Editing a minibinder against a septum formation family protein

The target is a septum formation family protein from Micrococcales, possibly a single domain of it.

Target sequence: MRTFTRPAAVASAALLLVGLSGCSESVFDLEVGDCMNSPDVADEELSSVSTVPCDEPHDAEAYAAMMFEDGDFPGLQGVVSASEAYCLDEFETFIGLPYDASELGVTSIYPTQDSWDRLDDREVLCLVIDEQGDVTGSLEGAQR

Starting binder: RQRQLDFIFSENFVKNSFRAVVKHLRYLLEDDDDERRRRRMRRLRRMMRRFARAYYYLRLKRQ

Co-folded model of the target and the binder:
Amino acid sequence: MRTFTRPAAVASAALLLVGLSGCSESVFDLEVGDCMNSPDVADEELSSVSTVPCDEPHDAEAYAAMMFEDGDFPGLQGVVSASEAYCLDEFETFIGLPYDASELGVTSIYPTQDSWDRLDDREVLCLVIDEQGDVTGSLEGAQR
Amino acid sequence: RQRQLDFIFSENFVKNSFRAVVKHLRYLLEDDDDERRRRRMRRLRRMMRRFARAYYYLRLKRQ
């Protein structure tokens, strides 16, 4: 009796390699709903960010975006003020609390003079940051 | 090819950031998995830099 038990299960299952975590993505390719590792405050300008699938641990999420109208660059102070006002208004809708009542953080990402002029960049992107980390899913409606 | 960042700070964020730093320091000291400890250290460094900047900003706001 040739007793070769079936060890075949070993060969077939080994190919499910999922190396998707922590990919670097251009800051210009971020979209509302993306999850990521939060940018470092030491970086005053941002070219890329470490995105992750939202069902994996993260500490930041893009929750809103708007576009400036075409035209002359509004100036840095004008861009910063508009970006901040927009992201804080959208934060209250997204989280369910005014920002000043929330324990969460906000980062706005907006055009530079160079990206405005050279890339026609008009986008403001709003990120929410949870310092506790290890978030899975979305912070929408978190009321924190 | 870059965009500009702006971090927005509040008193509640600063308080939560401090609590998070303390919590993650405790986890770092208790964690026995080398890979998880290294990830926690990297996150802690980012959190500490944000906390320091937010704390400094809050002190200026009081003036």

The site is a largely acidic surface with hydrophobic patches. The binder's strand pairs with the target strand from V106 to Y110, its first helix lies by target E103, E131 and Q132, and its second faces the target loop from S38 to V41. Every structure and outcome here comes from prediction, and none from experiment. Each mutant is built on, and compared with, the best design so far, called the incumbent. Edits always name binder residues.

The first mutant is R19G+R53E. R19, in the first helix, forms a salt bridge with target E103, while R53, in the second, rests on target V41 and hydrogen bonds to its backbone. The mutant ranks lower, and the model cannot place it reliably. Losing positive charge against an acidic surface may be responsible, as may a helix-loosening glycine.

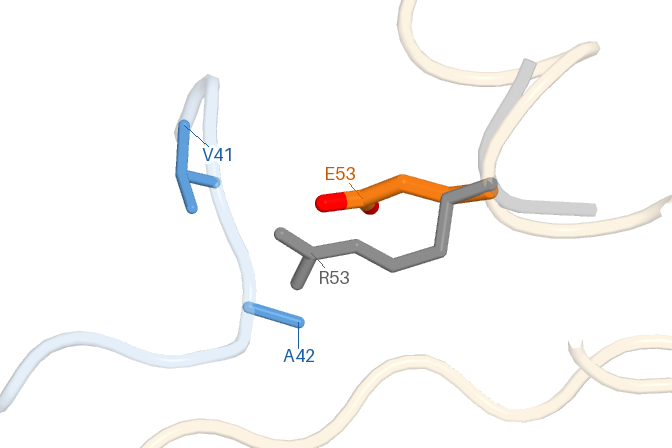
R53E beside target V41 and A42, with the old side chain gray, the new one orange and target residues blue. The close-ups each come from a single predicted structure, whose polar contacts are dashed; the discussion ignores those that don't recur across predictions.

D6S changes a strand aspartate that pairs with the backbone of target S108, leans on Y110 and sits near the like-charged E84. It comes out ahead in the prediction and becomes the incumbent. Serine keeps the pairing and hydrogen bonds to target E84, so a repulsion has probably become an attraction.

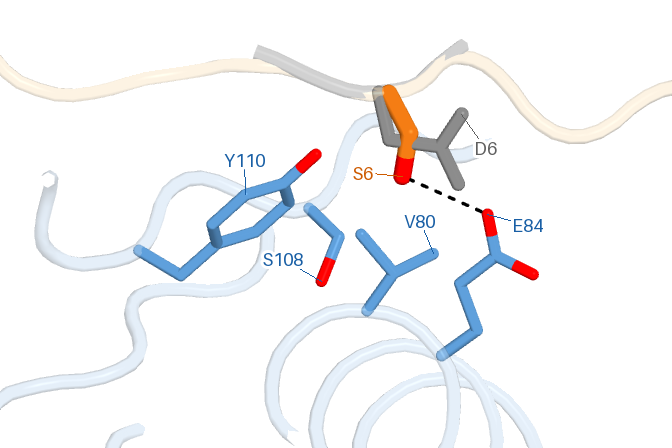
D6S with target V80, E84, S108 and Y110.

D34G alters a second-helix residue with no lasting target contact. It is predicted to be neutral and is not kept. Glycine makes no steady contact either, as expected this far from the interface.

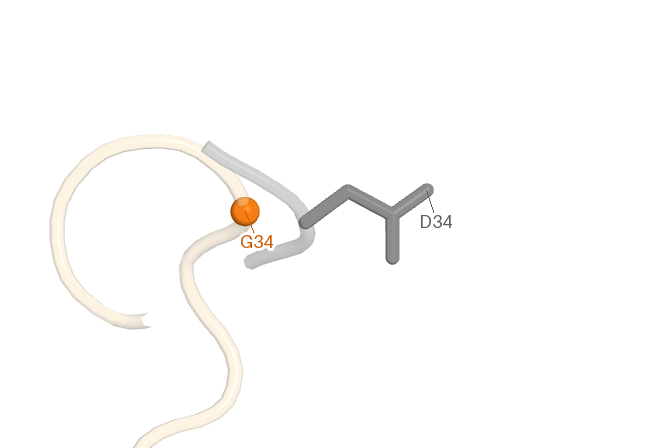
D34G, with no target residue near enough to draw.

In R1Q+M47Y, the terminal R1 lies against target F28, R118 and L119 and forms a salt bridge with D114, while second-helix M47 only grazes target E131. Predicted binding is much weaker, with no dependable pose. The missing salt bridge or the bulkier tyrosine could be the cause.

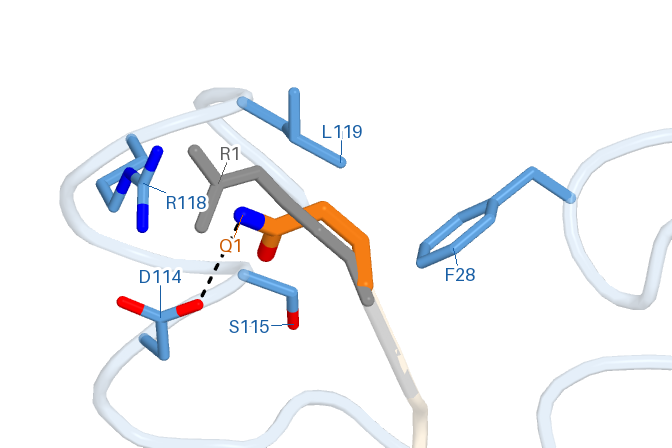
R1Q with target F28, D114, S115, R118 and L119.

Next comes S10T+R42E+R46K. Loop residue S10 touches target Y99 and the S102 backbone. In the second helix, R42 has no steady partner, and R46 engages target S38, D40 and D59. The mutant ranks higher, and all three edits carry forward. T10 stays on Y99, E42 remains unengaged, and K46 keeps S38 and D40 but loses D59. Binder R43 gains a salt bridge to target D134, which may help, though no single edit can be credited.

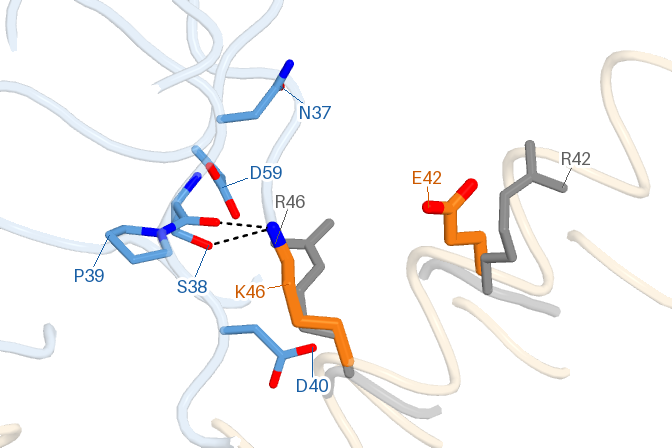
R46K and R42E with target N37, S38, P39, D40 and D59.

Q2S+F9V+H24W changes Q2, which nestles against target E45, L46 and S47; F9, which brushes target V41 and Y99; and H24, which hydrogen bonds to the target Q132 backbone. It comes out behind in the prediction. W24 keeps that bond and reaches D134, but S2, although bonded to E45, gives up L46, and binder F7 loses target P39 and D40. Thinner packing is a plausible cost.

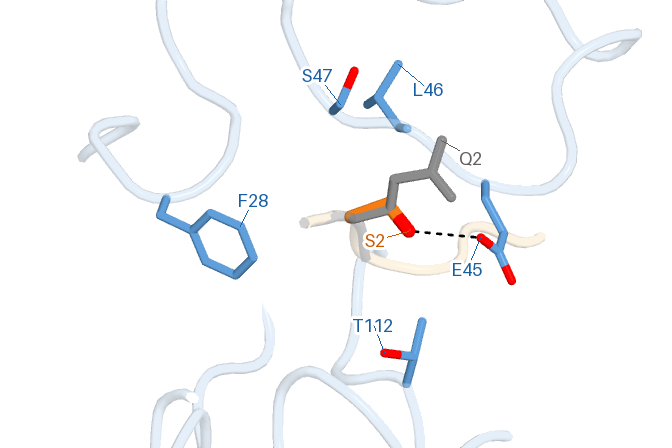
Q2S with target F28, E45, L46, S47 and T112.

I8M+N16Y+R49Y touches the strand and both helices. I8 sits among target E84, L88, Y99 and V106, N16 hydrogen bonds to target E103 and Q132, and R49 pairs with target D40. The mutant is far inferior by the score and has no trustworthy pose. Two polar partners give way to bulky rings, which may matter, but the edits cannot be separated.

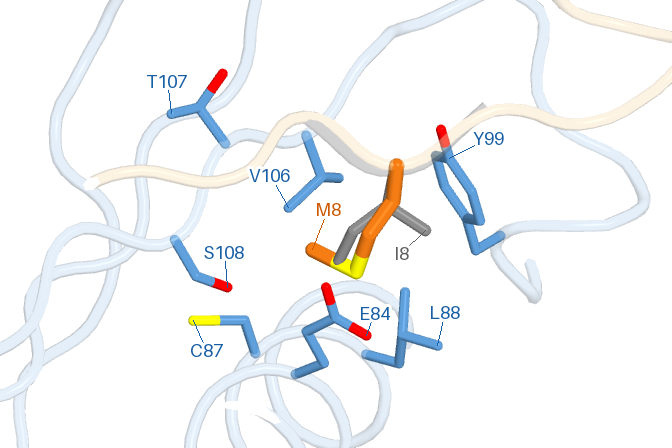
I8M with target E84, C87, L88, Y99, V106, T107 and S108.

In R3L+S17R+R50A, strand residue R3 lies along target V27, F28, I109 and Y110 and forms salt bridges with D121 and E123. S17 and R50 both engage target E131, with R50 also bonding to S38 and P39. The mutant ranks far lower, and its placement is uncertain. Stripping salt bridges from two parts of the site is a likely reason.

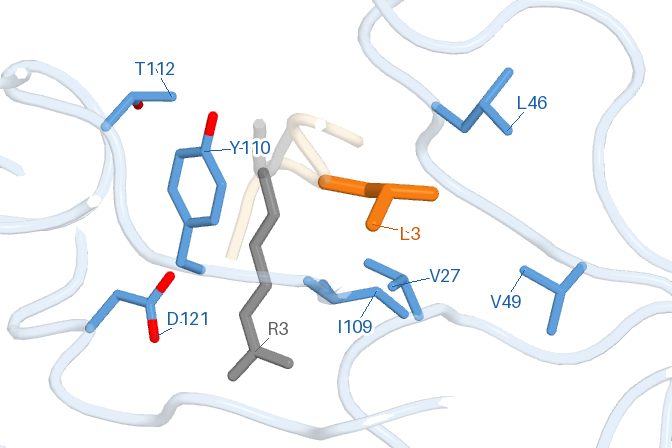
R3L with target V27, L46, V49, I109, Y110, T112 and D121.

R3L alone tests that same arginine, with its hydrophobic neighbors and two acidic partners. It is predicted to be strongly deleterious. Leucine ends up against target P39, L46 and T107, roughly where binder L5 had been, suggesting that the strand slips out of register without its charged anchor.

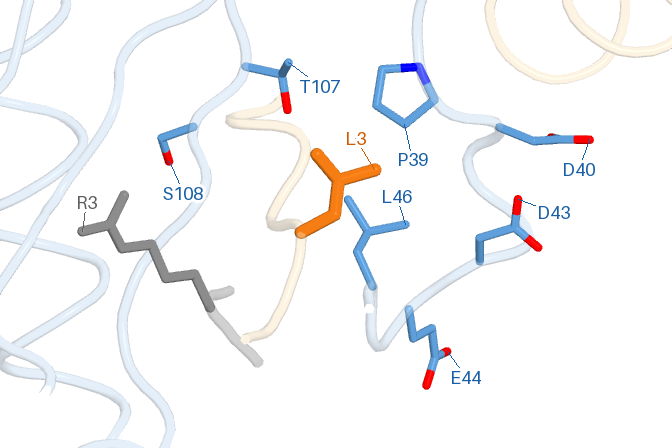
R3L, the old binder laid onto the new pose, with target P39, D40, D43, E44, L46, T107 and S108.

F7W+I8V edits strand neighbors. F7 covers target P39, D40, V41, T107 and I129, and I8 faces target E84, L88, Y99 and V106. Predicted binding is stronger, and the pair joins the incumbent. W7 keeps every partner but D40, while V8 retains its backbone bonds and lets go of L88. Binder S6 gains a bond to target T107, and binder R50 a salt bridge to target D59. The larger ring may fill its patch better and valine suits strands, but neither edit is tested alone.

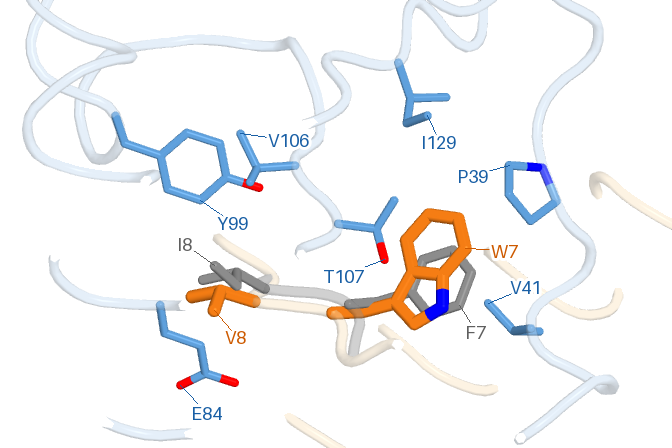
F7W and I8V with target P39, V41, E84, Y99, V106, T107 and I129.

V8D replaces the valine resting on target E84 and Y99. The mutant ranks lower. Its backbone bonds survive, but aspartate puts a negative charge beside E84 and against hydrophobic L88, probably recreating the kind of repulsion that D6S removed.

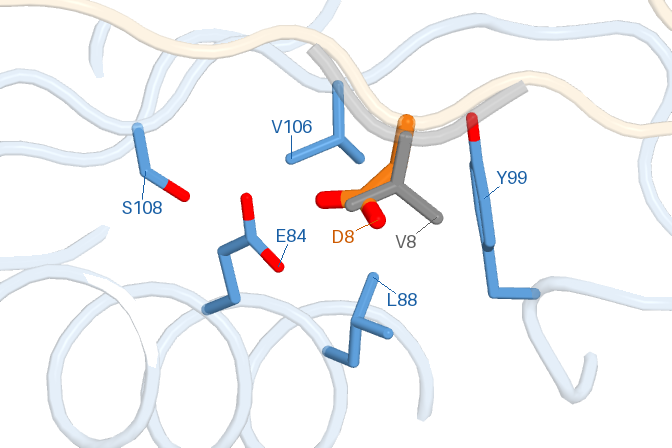
V8D with target E84, L88, Y99, V106 and S108.

In L5Y+F9L+R43E, strand residue L5 tucks against target P39, L46 and I109, F9 has only glancing contacts, and R43 pairs with target D134. The mutant comes out far behind in the prediction, without a settled pose. Tyrosine may crowd the leucine's pocket, and glutamate could repel D134.

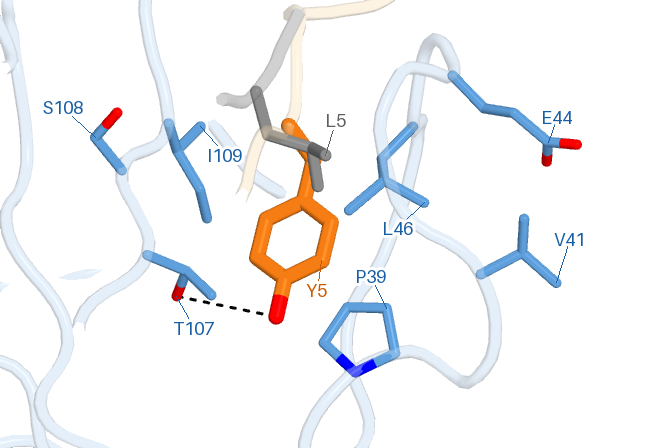
L5Y with target P39, V41, E44, L46, T107, S108 and I109.

H24E+K46V changes the histidine bonded to target Q132 and the lysine holding target S38 and D40. It is inferior by the score. E24 finds no steady partner and V46 merely skims D40, so both helices appear to lose a polar attachment.

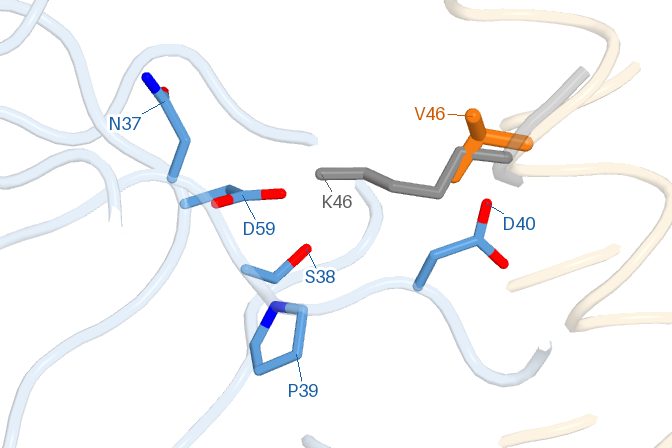
K46V with target N37, S38, P39, D40 and D59.

L5V+R43Q+R45D alters the leucine among target P39, L46 and I109, the arginine paired with target D134, and the unengaged R45. Predicted binding is weaker. V5 keeps L46 but reaches neither P39 nor I109, Q43 loses the salt bridge, and D45 stays unengaged. An underfilled pocket and reduced positive charge could both contribute.

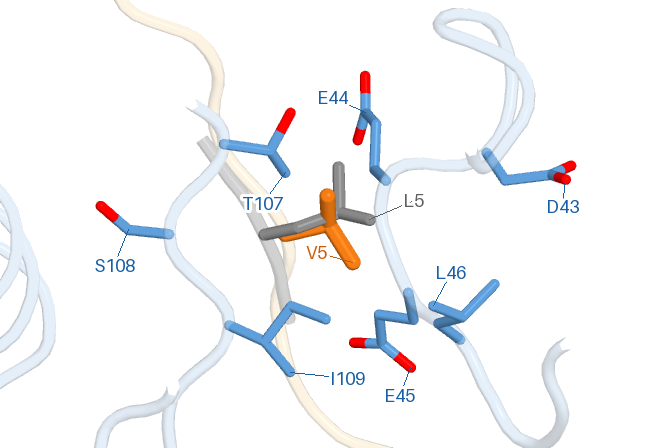
L5V with target D43, E44, E45, L46, T107, S108 and I109.

L5M+F9L again changes the pocket leucine and the phenylalanine that brushes target V41 and Y99. It ranks far lower, and no reliable pose emerges. Methionine may fit poorly, but both mutants carrying F9L lose their pose, so F9 could matter in ways its light contacts do not explain.

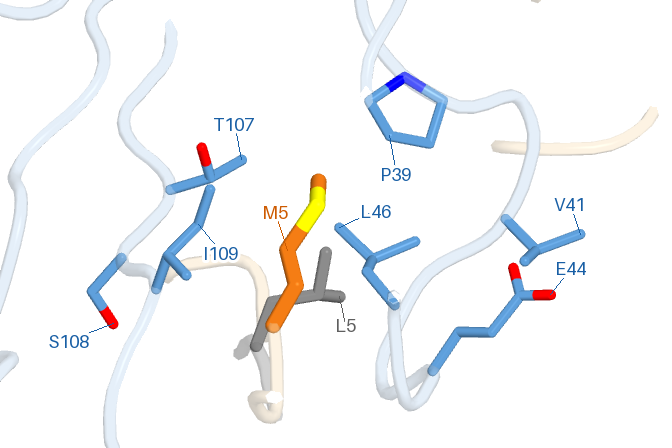
L5M with target P39, V41, E44, L46, T107, S108 and I109.

F13A removes a first-helix ring lying on target L104, G105 and E131. Predicted binding is much weaker. Alanine only brushes target Y99, and binder R3, L5 and W7 each lose a contact. The ring seems to brace the whole arrangement.

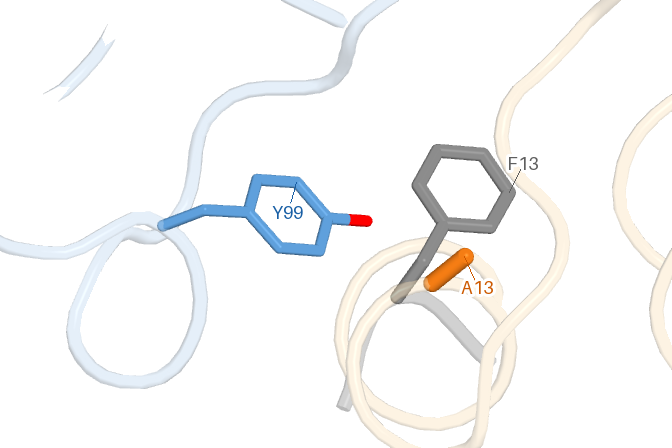
F13A, the old binder laid onto the new pose, with target Y99.

Q2S+R3Y+W7F changes the glutamine against target E45 to S47, the arginine paired with target D121 and E123, and the tryptophan over target P39, V41, T107 and I129. It is far inferior by the score. Y3 touches L46 and I109 without salt bridges, S2 makes only faint contact, and F7 leaves its patch. Since phenylalanine occupied that patch in earlier incumbents, losing R3 is the likelier trigger.

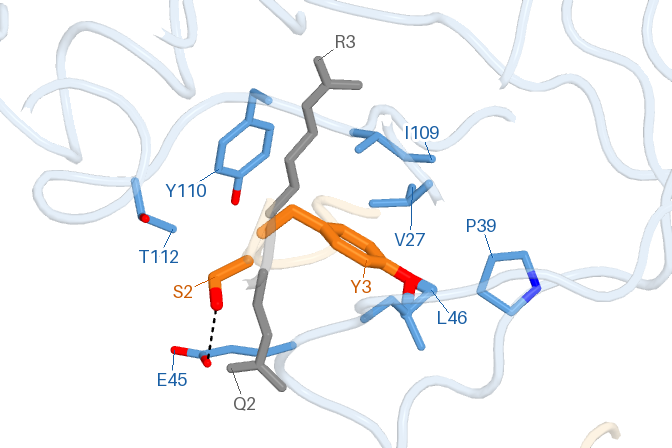
R3Y and Q2S with target V27, P39, E45, L46, I109, Y110 and T112.

In R19Y+R45Y+K46R, R19 pairs with target E103, R45 has no steady partner, and K46 holds target S38 and D40. The mutant comes out behind in the prediction. Y19 loses the salt bridge, Y45 stays unengaged, and R46 hardly reaches D40. Arginine at 46 made good contacts earlier, so the accompanying edits may be responsible.

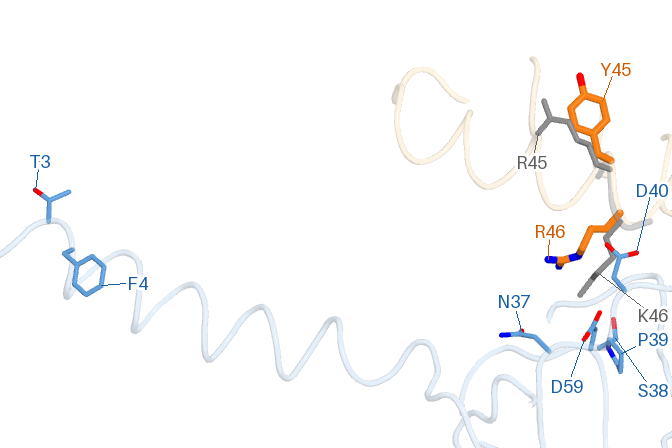
K46R and R45Y with target T3, F4, N37, S38, P39, D40 and D59.

R3F puts a ring in place of the arginine that links target V27 and F28 with D121 and E123. It is predicted to be deleterious, though less so than R3L. Phenylalanine contacts target F28, L46 and I109 and keeps the backbone pairing with L46, while binder R1 switches from target D114 to D121. Packing apparently makes up only part of what the charge supplied.

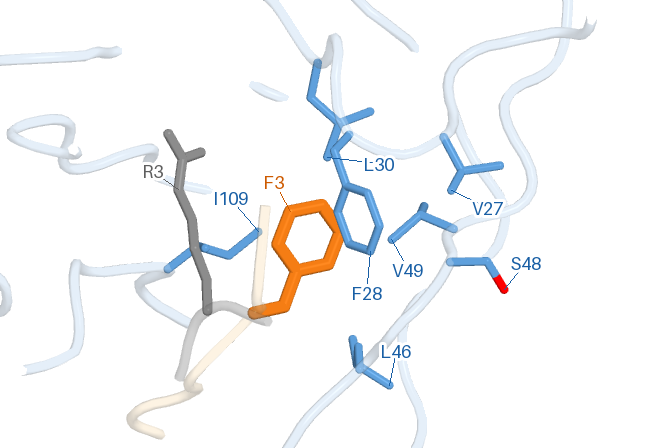
R3F with target V27, F28, L30, L46, S48, V49 and I109.

The best design carries D6S+F7W+I8V+S10T+R42E+R46K. It ranks far higher than the start, and its interface is predicted with confidence.

Final binder: RQRQLSWVFTENFVKNSFRAVVKHLRYLLEDDDDERRRRRMERLRKMMRRFARAYYYLRLKRQ

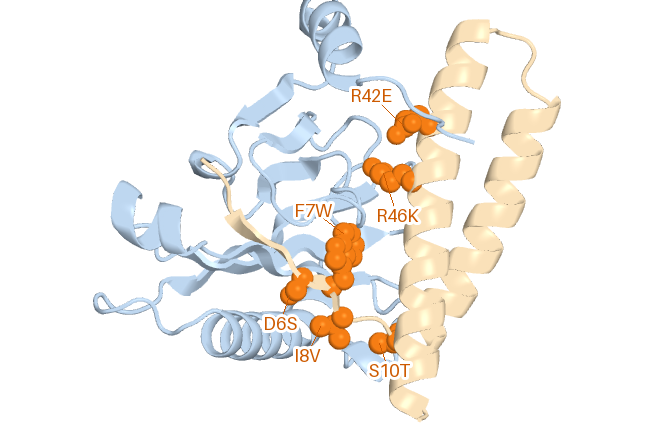
The final complex, target pale blue and binder pale orange, with side chains that differ from the start as orange spheres.

The predictions favor a binder whose strand stays in register with the target's. The clearest evidence supports arginine at binder position 3 for target D121 and E123, a small neutral hydrogen bonder at 6 for target E84, and a large hydrophobic ring at 13 over target L104 and G105. Combined edits also point to leucine at 5, tryptophan at 7 and a compact hydrophobic residue at 8, and suggest keeping phenylalanine at 9.

Around that core, the predictions appear to favor positive side chains at binder positions 1, 19, 43, 46, 49 and 50, facing the target's acids, with hydrogen bonders at 16, 17 and 24 for target E131 and Q132. They disfavor acids at 6 or 8, hydrophobic substitutes for R3, and trimming the ring at 13.